# Editing a minibinder against a viral tail protein

The target is a tail protein from a viral metagenome, and the sequence used here may be just one domain of it.

Target sequence: MGTVYRYKPSSVVAVAGFWSGNTLKVLGDLCQQIYVKAATSTTVFDVSIIDPDTISIRKFTNITGVMNDLTPFPMSGINTIEIDNATVVDETFTVLVCVLER

Starting binder, 89 residues: GLKILKKEDLKKYRIPYDKDPDFDYAAGIIDKNGNGETLIWSNSLKRTEEIAKQLSEQGNTAFVVDYKDDDYMIVMAIYREGERVYKKQ

Structure prediction before any mutation:
């Protein structure tokens, strides 16, 4: 009985190497995809997913250019996506999150 | 205030046709210049409208579209300030 949605936040720019944005309120269940792509293919960056209790539940470091993580993990509530330590000043990113909700 | 919209009022909006074959519906925001951006795709109309409502509570005009026809999209609803100001009849 789950419903899958894909969310693409608007205007993802890492000012001084950092961007933070919230997910939509997830009604429970499973994140199926986290995709983060820098506009510049050589940009190196980190990605974190932080739950509503401020716990880092996923961390990816030293990504070059693009990350497409398809490993499912539990996700509920409003979570934070952070991009940090981006090596290009004011780099722009494409972020996609796919969630299976019950 | 919240002006209720008629179908003719939608002509000023440029809602992009961002059909994804895996999803029947989408929602997004419309900026002050009438330009739309699709932010969410889903197979549940109810959930898509709930998300559009949430987007509209953040200060945006939000749209809901139906992609089930192969050749065009249908605007199903517009939300402003958490209220549905247009509903497809």
């Amino acid at each position: 009985m789950g419903t899958v949605y894909r969310y693409k936040p608007s205007s993802v720019v890492a000012v001084a190497g950092f961007w933070s944005g919230n997910t939509l309120k997830v009604l429970g269940d499973l994140c199926q995809q986290i995709y983060v792509k820098a506009a510049t293919s050589t940009t190196v960056f980190d990605v974190s997913i932080i739950d509503p209790d401020t716990i880092s539940i996923r961390k990816f470091t030293n990504i070059t250019g693009v990350m497409n993580d398809l490993t499912p993990f539990p996700m509920s509530g409003i979570n934070t996506i952070e991009i940090d330590n981006a090596t290009v000043v004011d780099e722009t990113f494409t972020v996609l999150v796919c969630v299976l909700e019950r | 205030g919240l002006k209720i919209l008629k179908k003719e009022d939608l002509k000023k909006y440029r809602i992009p046709y961002d059909k994804d074959p895996d999803f029947d519906y989408a929602a997004g925001i419309i900026d002050k210049n009438g330009n739309g951006e699709t932010l969410i795709w889903s197979n549940s109309l109810k959930r898509t409208e709930e998300i559009a409502k949430q987007l509209s509570e953040q200060g945006n005009t939000a749209f809901v579209v139906d992609y089930k026809d192969d050749d065009y999209m249908i605007v199903m609803a517009i939300y402003r300030e958490g209220e549905r100001v247009y509903k497809k009849q």

The site on the target comprises a strand from Thr3 to Lys8, the loop residues Pro9 to Ser11 after it, and nearby Leu24, Lys25, Leu27 and Glu101. The binder's second strand pairs with that target strand, while its second helix faces Leu24, Lys25, Leu27 and Glu101. Every structure and outcome here is predicted, and none comes from measurement.

## Trial 1: L39T/I40T

Both edits lie in the binder's second strand. Leu39 pairs its backbone with the target's Lys8 and packs against Ser10, while Ile40 rests on the target's Tyr5. Once L39T/I40T is made, the predicted interaction is undermined. The variant cannot be placed on the target with confidence. Smaller, more polar threonines may cover this surface poorly, though the two effects cannot be separated.

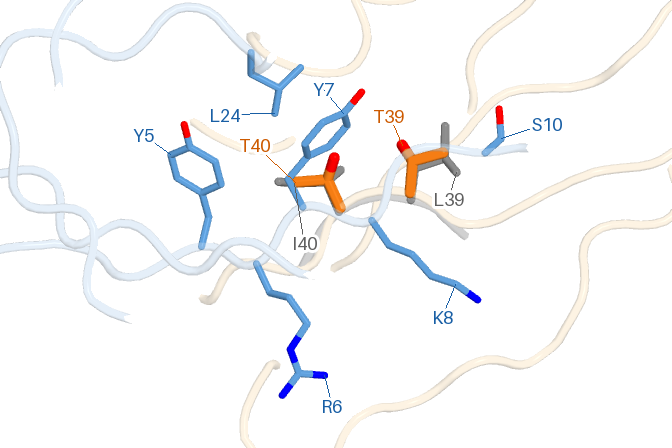
L39T/I40T near target Tyr5, Lys8 and Ser10, with old side chains in gray, new ones in orange and target residues in blue. The close-ups each come from a single predicted structure, whose polar contacts are dashed; the text follows the consensus of the predictions, so the two can differ.

## Trial 2: L39S

Only Leu39 changes, trading the side chain that lies against the target's Ser10 for a short hydroxyl-bearing one. The predicted verdict on L39S is a loss. Again no reliable pose emerges. Serine can still pair through its backbone, so the missing side-chain reach is a likely cause.

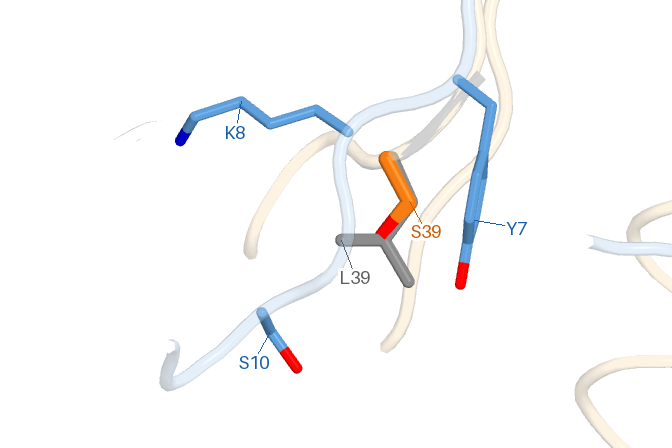
L39S beside target Tyr7, Lys8 and Ser10.

## Trial 3: L39G

Glycine removes the side chain of Leu39, the binder's strand partner for the target's Lys8. In the L39G variant, modelled recognition of the target is poorer. Its placement is uncertain too. Glycine offers nothing to pack with and may also loosen the strand.

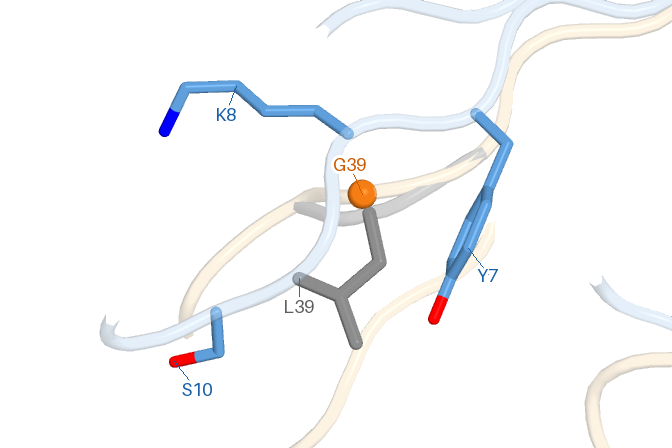
L39G, laid onto the earlier design's pose, with target Tyr7, Lys8 and Ser10.

## Trial 4: L39M

Leu39, which covers the target's Ser10, becomes a flexible methionine. For the binder carrying L39M, predicted association is on par with the best design so far. Met39 keeps the Lys8 pairing and lies against Tyr7 and Ser10, and the binder's Trp41 picks up contact with Lys8. Methionine seems an adequate stand-in for leucine, but the edit is not kept.

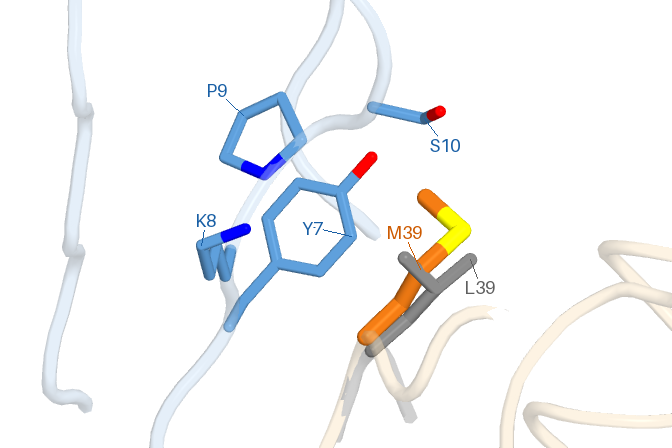
L39M next to target Tyr7 through Ser10.

## Trial 5: Q54E

Gln54, in the binder's second helix, only grazes the target's Lys25. With Q54E, predicted binding improves relative to the best design so far, and the edit is carried forward. Glu54 still just brushes Lys25, so the contacts do not explain the gain. A negative charge near the lysine may provide some attraction at a distance.

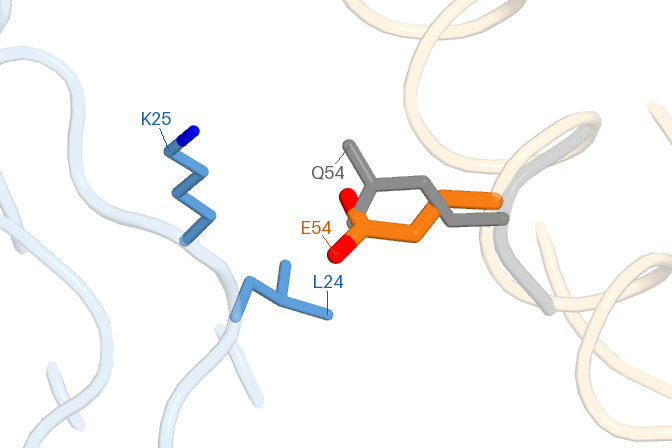
Q54E near target Leu24 and Lys25.

## Trial 6: L39N/I40V

Leu39, by the target's Lys8 and Ser10, becomes asparagine, and Ile40, on the target's Tyr5, shortens to valine. Once L39N/I40V is made, the modelled interaction is strengthened, and both edits are kept.

Asn39 retains the strand pairing and adds side-chain hydrogen bonds to the Lys8 backbone and to Ser10. Val40 still meets Tyr5, although the binder's Arg47 leaves the target's Leu27. An amide of roughly leucine's size plausibly suits these polar groups, but neither edit can be credited alone.

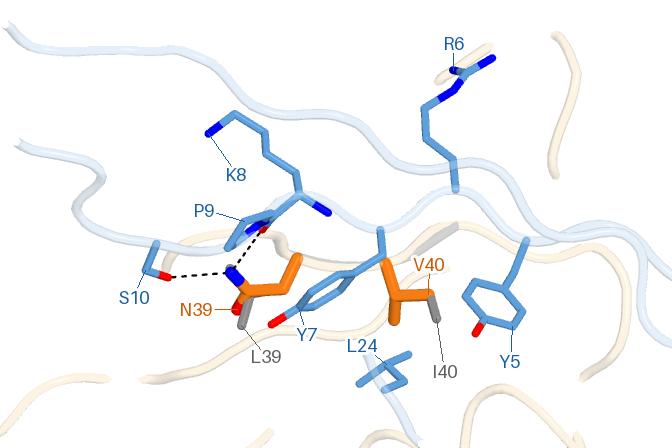
L39N/I40V with target Tyr5 through Ser10, and Leu24.

## Trial 7: E54F

The binder's Glu54, now lightly touching the target's Leu24 and Lys25, becomes phenylalanine. The computed verdict on E54F is a loss, so glutamate stays. Phe54 does settle against Leu24, but that hydrophobic contact apparently fails to make up for removing the acidic group near Lys25.

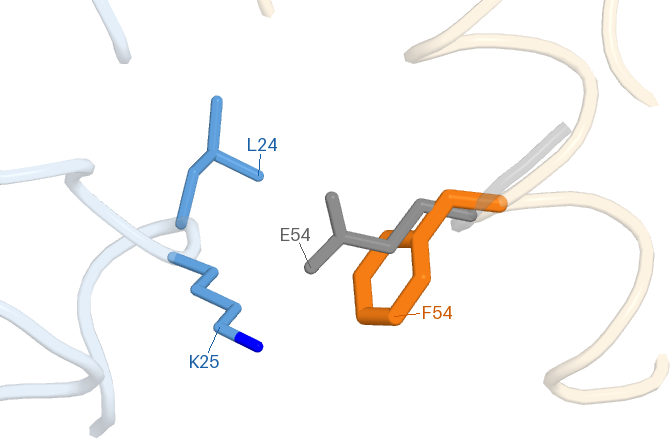
E54F beside target Leu24 and Lys25.

## Trial 8: E54R

This edit reverses the charge of Glu54, at the edge of the target's Leu24 and Lys25. In the E54R variant, predicted recognition is much poorer. Arg54 makes no lasting contact with the target. Repulsion from Lys25 would fit both this result and the advantage of glutamate over uncharged glutamine and phenylalanine.

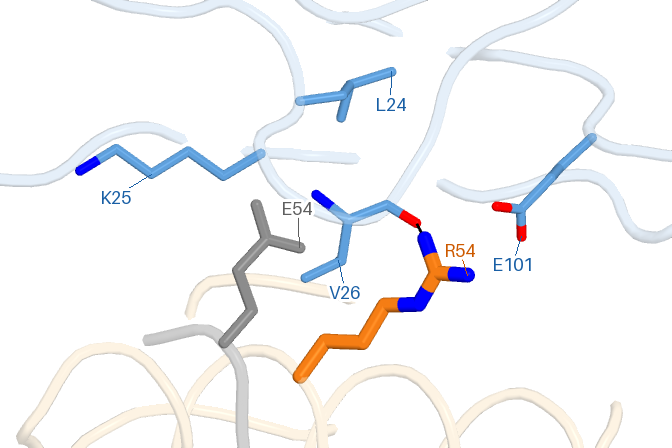
E54R with target Leu24, Lys25, Val26 and Glu101.

## Trial 9: E49H

Glu49 also sits in the binder's second helix and has no stable contact with the target. For the binder carrying E49H, expected association matches that of the best design so far. His49 stays clear of the target as well, which probably explains the indifference. The edit is not adopted.

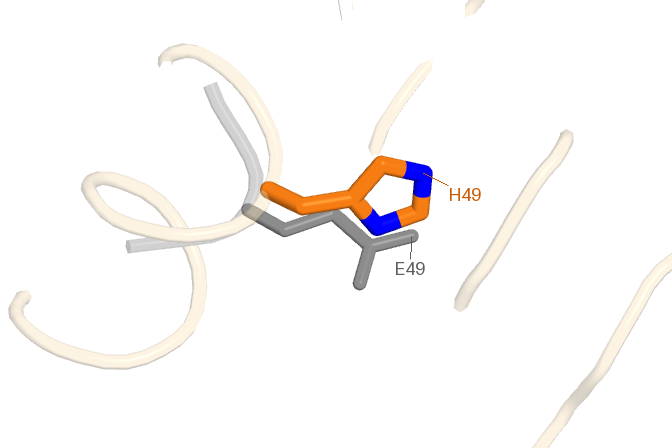
E49H, with no target residue close enough to be drawn.

## Trial 10: N39S/N43K

The binder's Asn39 hydrogen-bonds to the target's Lys8 backbone and Ser10, while Asn43, in the following loop, skims the target's Val4. With N39S/N43K, predicted binding deteriorates sharply.

Ser39 keeps only the backbone pairing, and the binder's Glu37 loses its hydrogen bond to Ser10. Lys43 remains marginal at Val4. Serine is probably too short, in line with the earlier L39S trial, although the lysine may contribute.

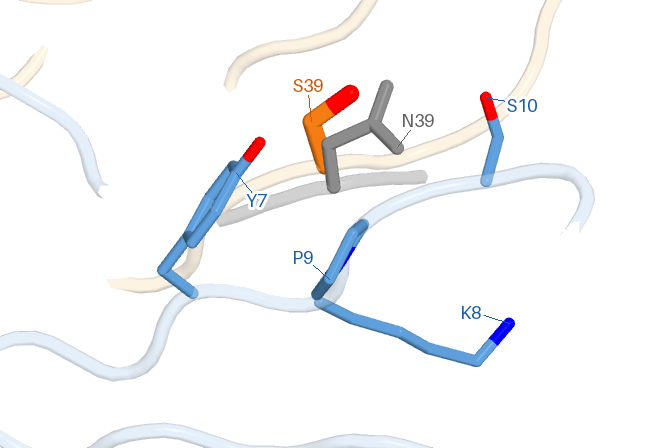
N39S beside target Tyr7 through Ser10.

## Trial 11: W41Y/N43D

Trp41, in the binder's second strand, pairs with the backbone of the target's Arg6 and lies against both Arg6 and Lys8. Asn43 has only slight contact with Val4. Once W41Y/N43D is made, the computed interaction is severely undermined.

Tyr41 preserves the pairing but loses the packing, and Asp43 hardly engages Val4. Tryptophan's broader ring likely makes a better platform for long, basic side chains, though the aspartate's share of the loss is unknown.

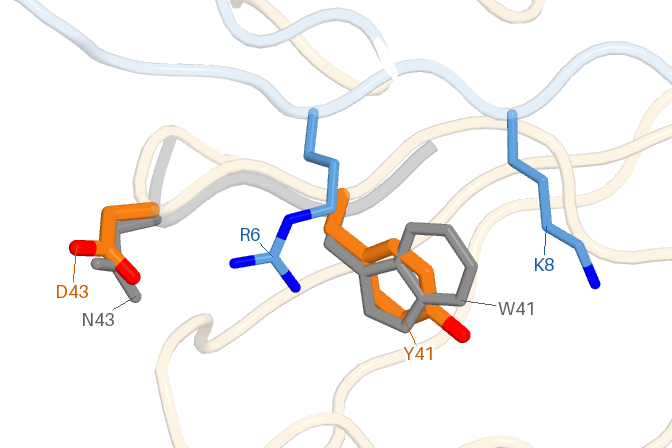
W41Y/N43D with target Arg6 and Lys8.

## Trial 12: N39Y/I51M

Asn39 bonds to the target's Lys8 and Ser10, and Ile51, in the binder's second helix, rests on Leu24. The predicted verdict on N39Y/I51M is a large loss.

The binder shifts along the target strand: Tyr39 now pairs with Arg6 and Trp41 with Val4, while Ser42 meets Thr3. Tyr39 still bonds to the Lys8 backbone, and Met51 reaches Tyr5 as well as Leu24. However, the binder's Asp20 and Phe23 lose Arg6, and Glu37 loses its bond to Ser10. Tyrosine may be too bulky for the original alignment, but either edit could be involved.

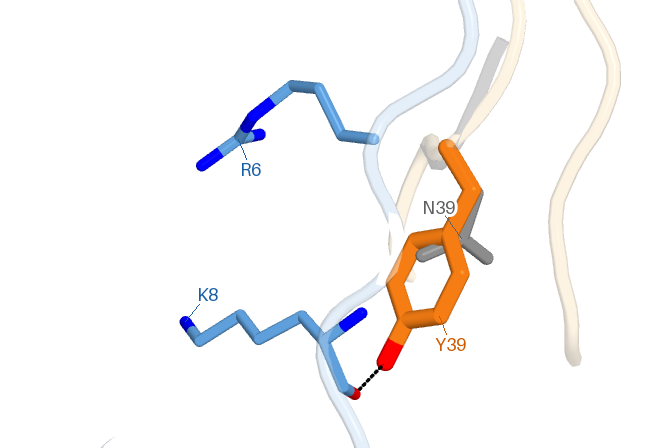
N39Y with target Arg6 and Lys8, the old binder laid onto the new pose.

## Trial 13: T38V

Thr38, in the binder's second strand, makes only glancing contact with the target's Lys8. In the T38V variant, modelled recognition is intact. Val38 is just as peripheral, so swapping a hydroxyl for a methyl seems to matter little. Threonine stays.

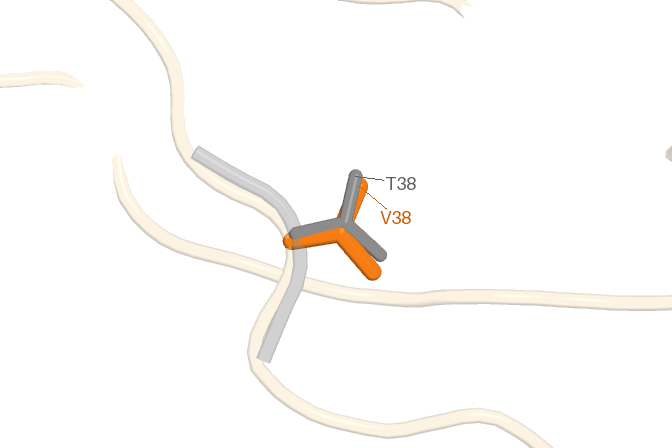
T38V, with no target residue near enough to show.

## Trial 14: N39H

Histidine replaces Asn39, whose amide bonds to the target's Lys8 backbone and Ser10. For the binder carrying N39H, association is predicted to be disfavored relative to the best design so far.

His39 keeps the bonds to Lys8 and leans on Tyr7 and Ser10, but neither it nor Glu37 hydrogen-bonds to Ser10. This single edit suggests that the polar network around Ser10 is worth more than extra packing.

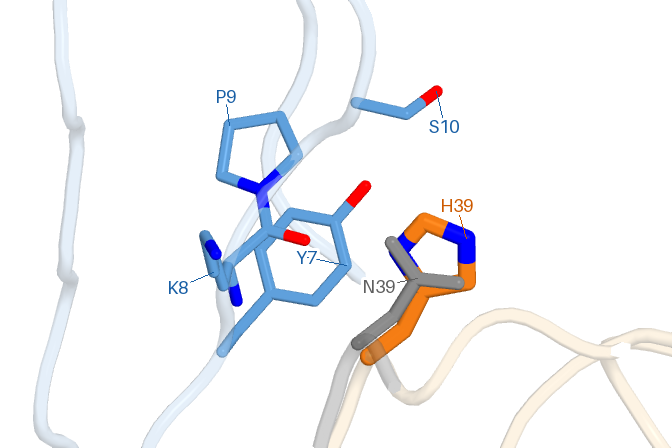
N39H next to target Tyr7 through Ser10.

## Trial 15: N39M/R47H

Asn39, the polar partner of the target's Lys8 and Ser10, changes together with the helix residue Arg47, which lies against the target's Glu101 and forms a salt bridge with it. With N39M/R47H, expected binding deteriorates greatly.

Met39 keeps the strand pairing and touches Tyr7, but lacks the amide's hydrogen bonds. His47 contacts Thr3, Tyr5 and Glu101, with a hydrogen bond replacing the salt bridge. Both exchanges plausibly cost something, since methionine only matched leucine earlier and histidine is usually uncharged.

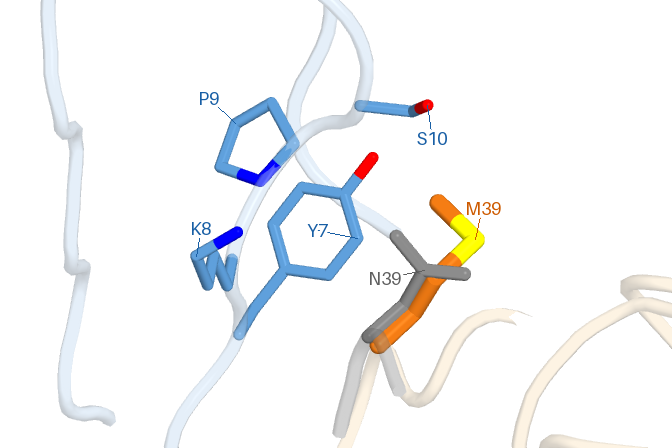
N39M beside target Tyr7 through Ser10.

## Trial 16: I51L

The binder's Ile51, resting on the target's Leu24, becomes its isomer leucine. Once I51L is made, the predicted interaction is greatly strengthened, and this becomes the best design so far.

Leu51 spans Tyr5 and Leu24, while Val40 gives up Tyr5. Arg47 trades its packing on Glu101 for Leu27 and a hydrogen bond to the Lys25 backbone, keeping its salt bridge. Glu54 closes onto Leu24. Leucine branches farther from the backbone and suits helices, so it may seat the whole helix better. Met51 also reached Tyr5, but its partner edit and shifted pose prevent a fair comparison.

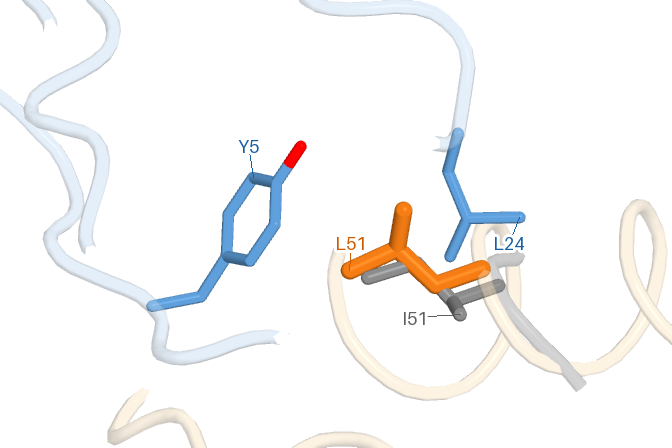
I51L with target Tyr5 and Leu24.

## Trial 17: E54D

The binder's Glu54 now lies against the target's Leu24 and Lys25 and hydrogen-bonds to the Lys25 backbone. Aspartate keeps the charge on a shorter side chain. The modelled verdict on E54D is a loss, and glutamate is retained. Asp54 only grazes Lys25, without the packing or hydrogen bond, so reach appears to matter alongside charge.

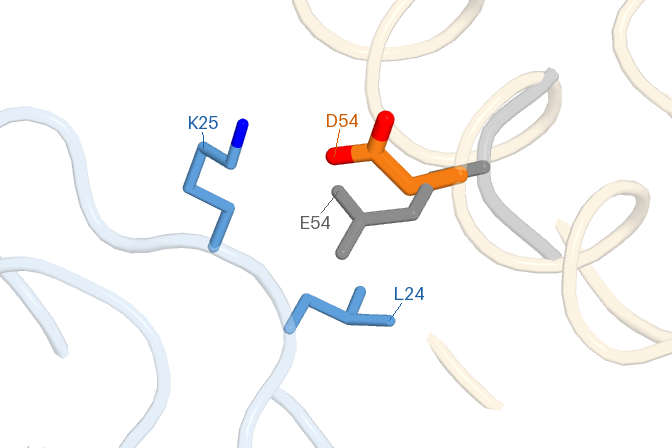
E54D near target Leu24 and Lys25.

## The final design

The overall best design comes from trial 16 and carries L39N/I40V/I51L/Q54E. It is predicted to bind far better than the starting design, with a confidently modelled interface.

Final sequence: GLKILKKEDLKKYRIPYDKDPDFDYAAGIIDKNGNGETNVWSNSLKRTEELAKELSEQGNTAFVVDYKDDDYMIVMAIYREGERVYKKQ

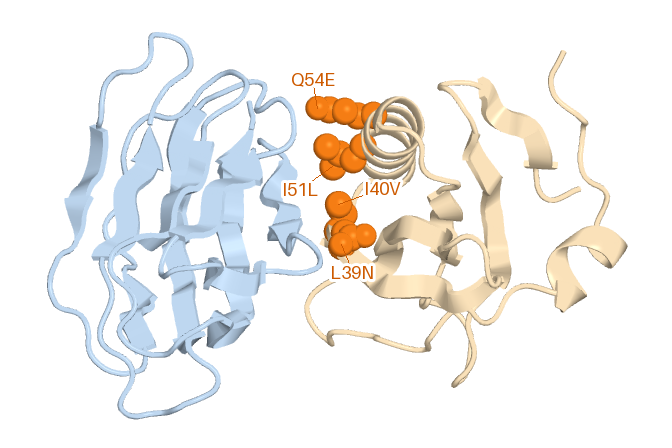
The whole final complex, with the target in pale blue, the binder in pale orange and side chains that differ from the start as orange spheres.

## What this target wants from a binder

The predictions favor a binder strand paired with the target's Arg6 and Lys8 through positions 41 and 39. At 39, asparagine fares best, tested alongside Val40, with its amide reaching the Lys8 backbone and Ser10. At 41, the favored designs keep tryptophan against Arg6 and Lys8. The binder's Asp20 and Glu37 form salt bridges with Arg6 and Lys8 respectively, and Phe23 covers Val4 and Arg6, though these three were never edited.

On the helix, the predictions favor leucine at 51 against the target's Tyr5 and Leu24, with the binder's Leu55 also on Leu24. They favor the length and negative charge of glutamate at 54 beside Lys25, and the best design keeps Arg47 paired with the target's Glu101. Positions 38 and 49 tolerate the swaps tried.

The models disfavor glycine, serine or histidine at 39, and arginine, phenylalanine or aspartate at 54. Threonine or tyrosine at 39 and replacements of Trp41, Asn43 or Arg47 also call for caution, though these were tested only in pairs.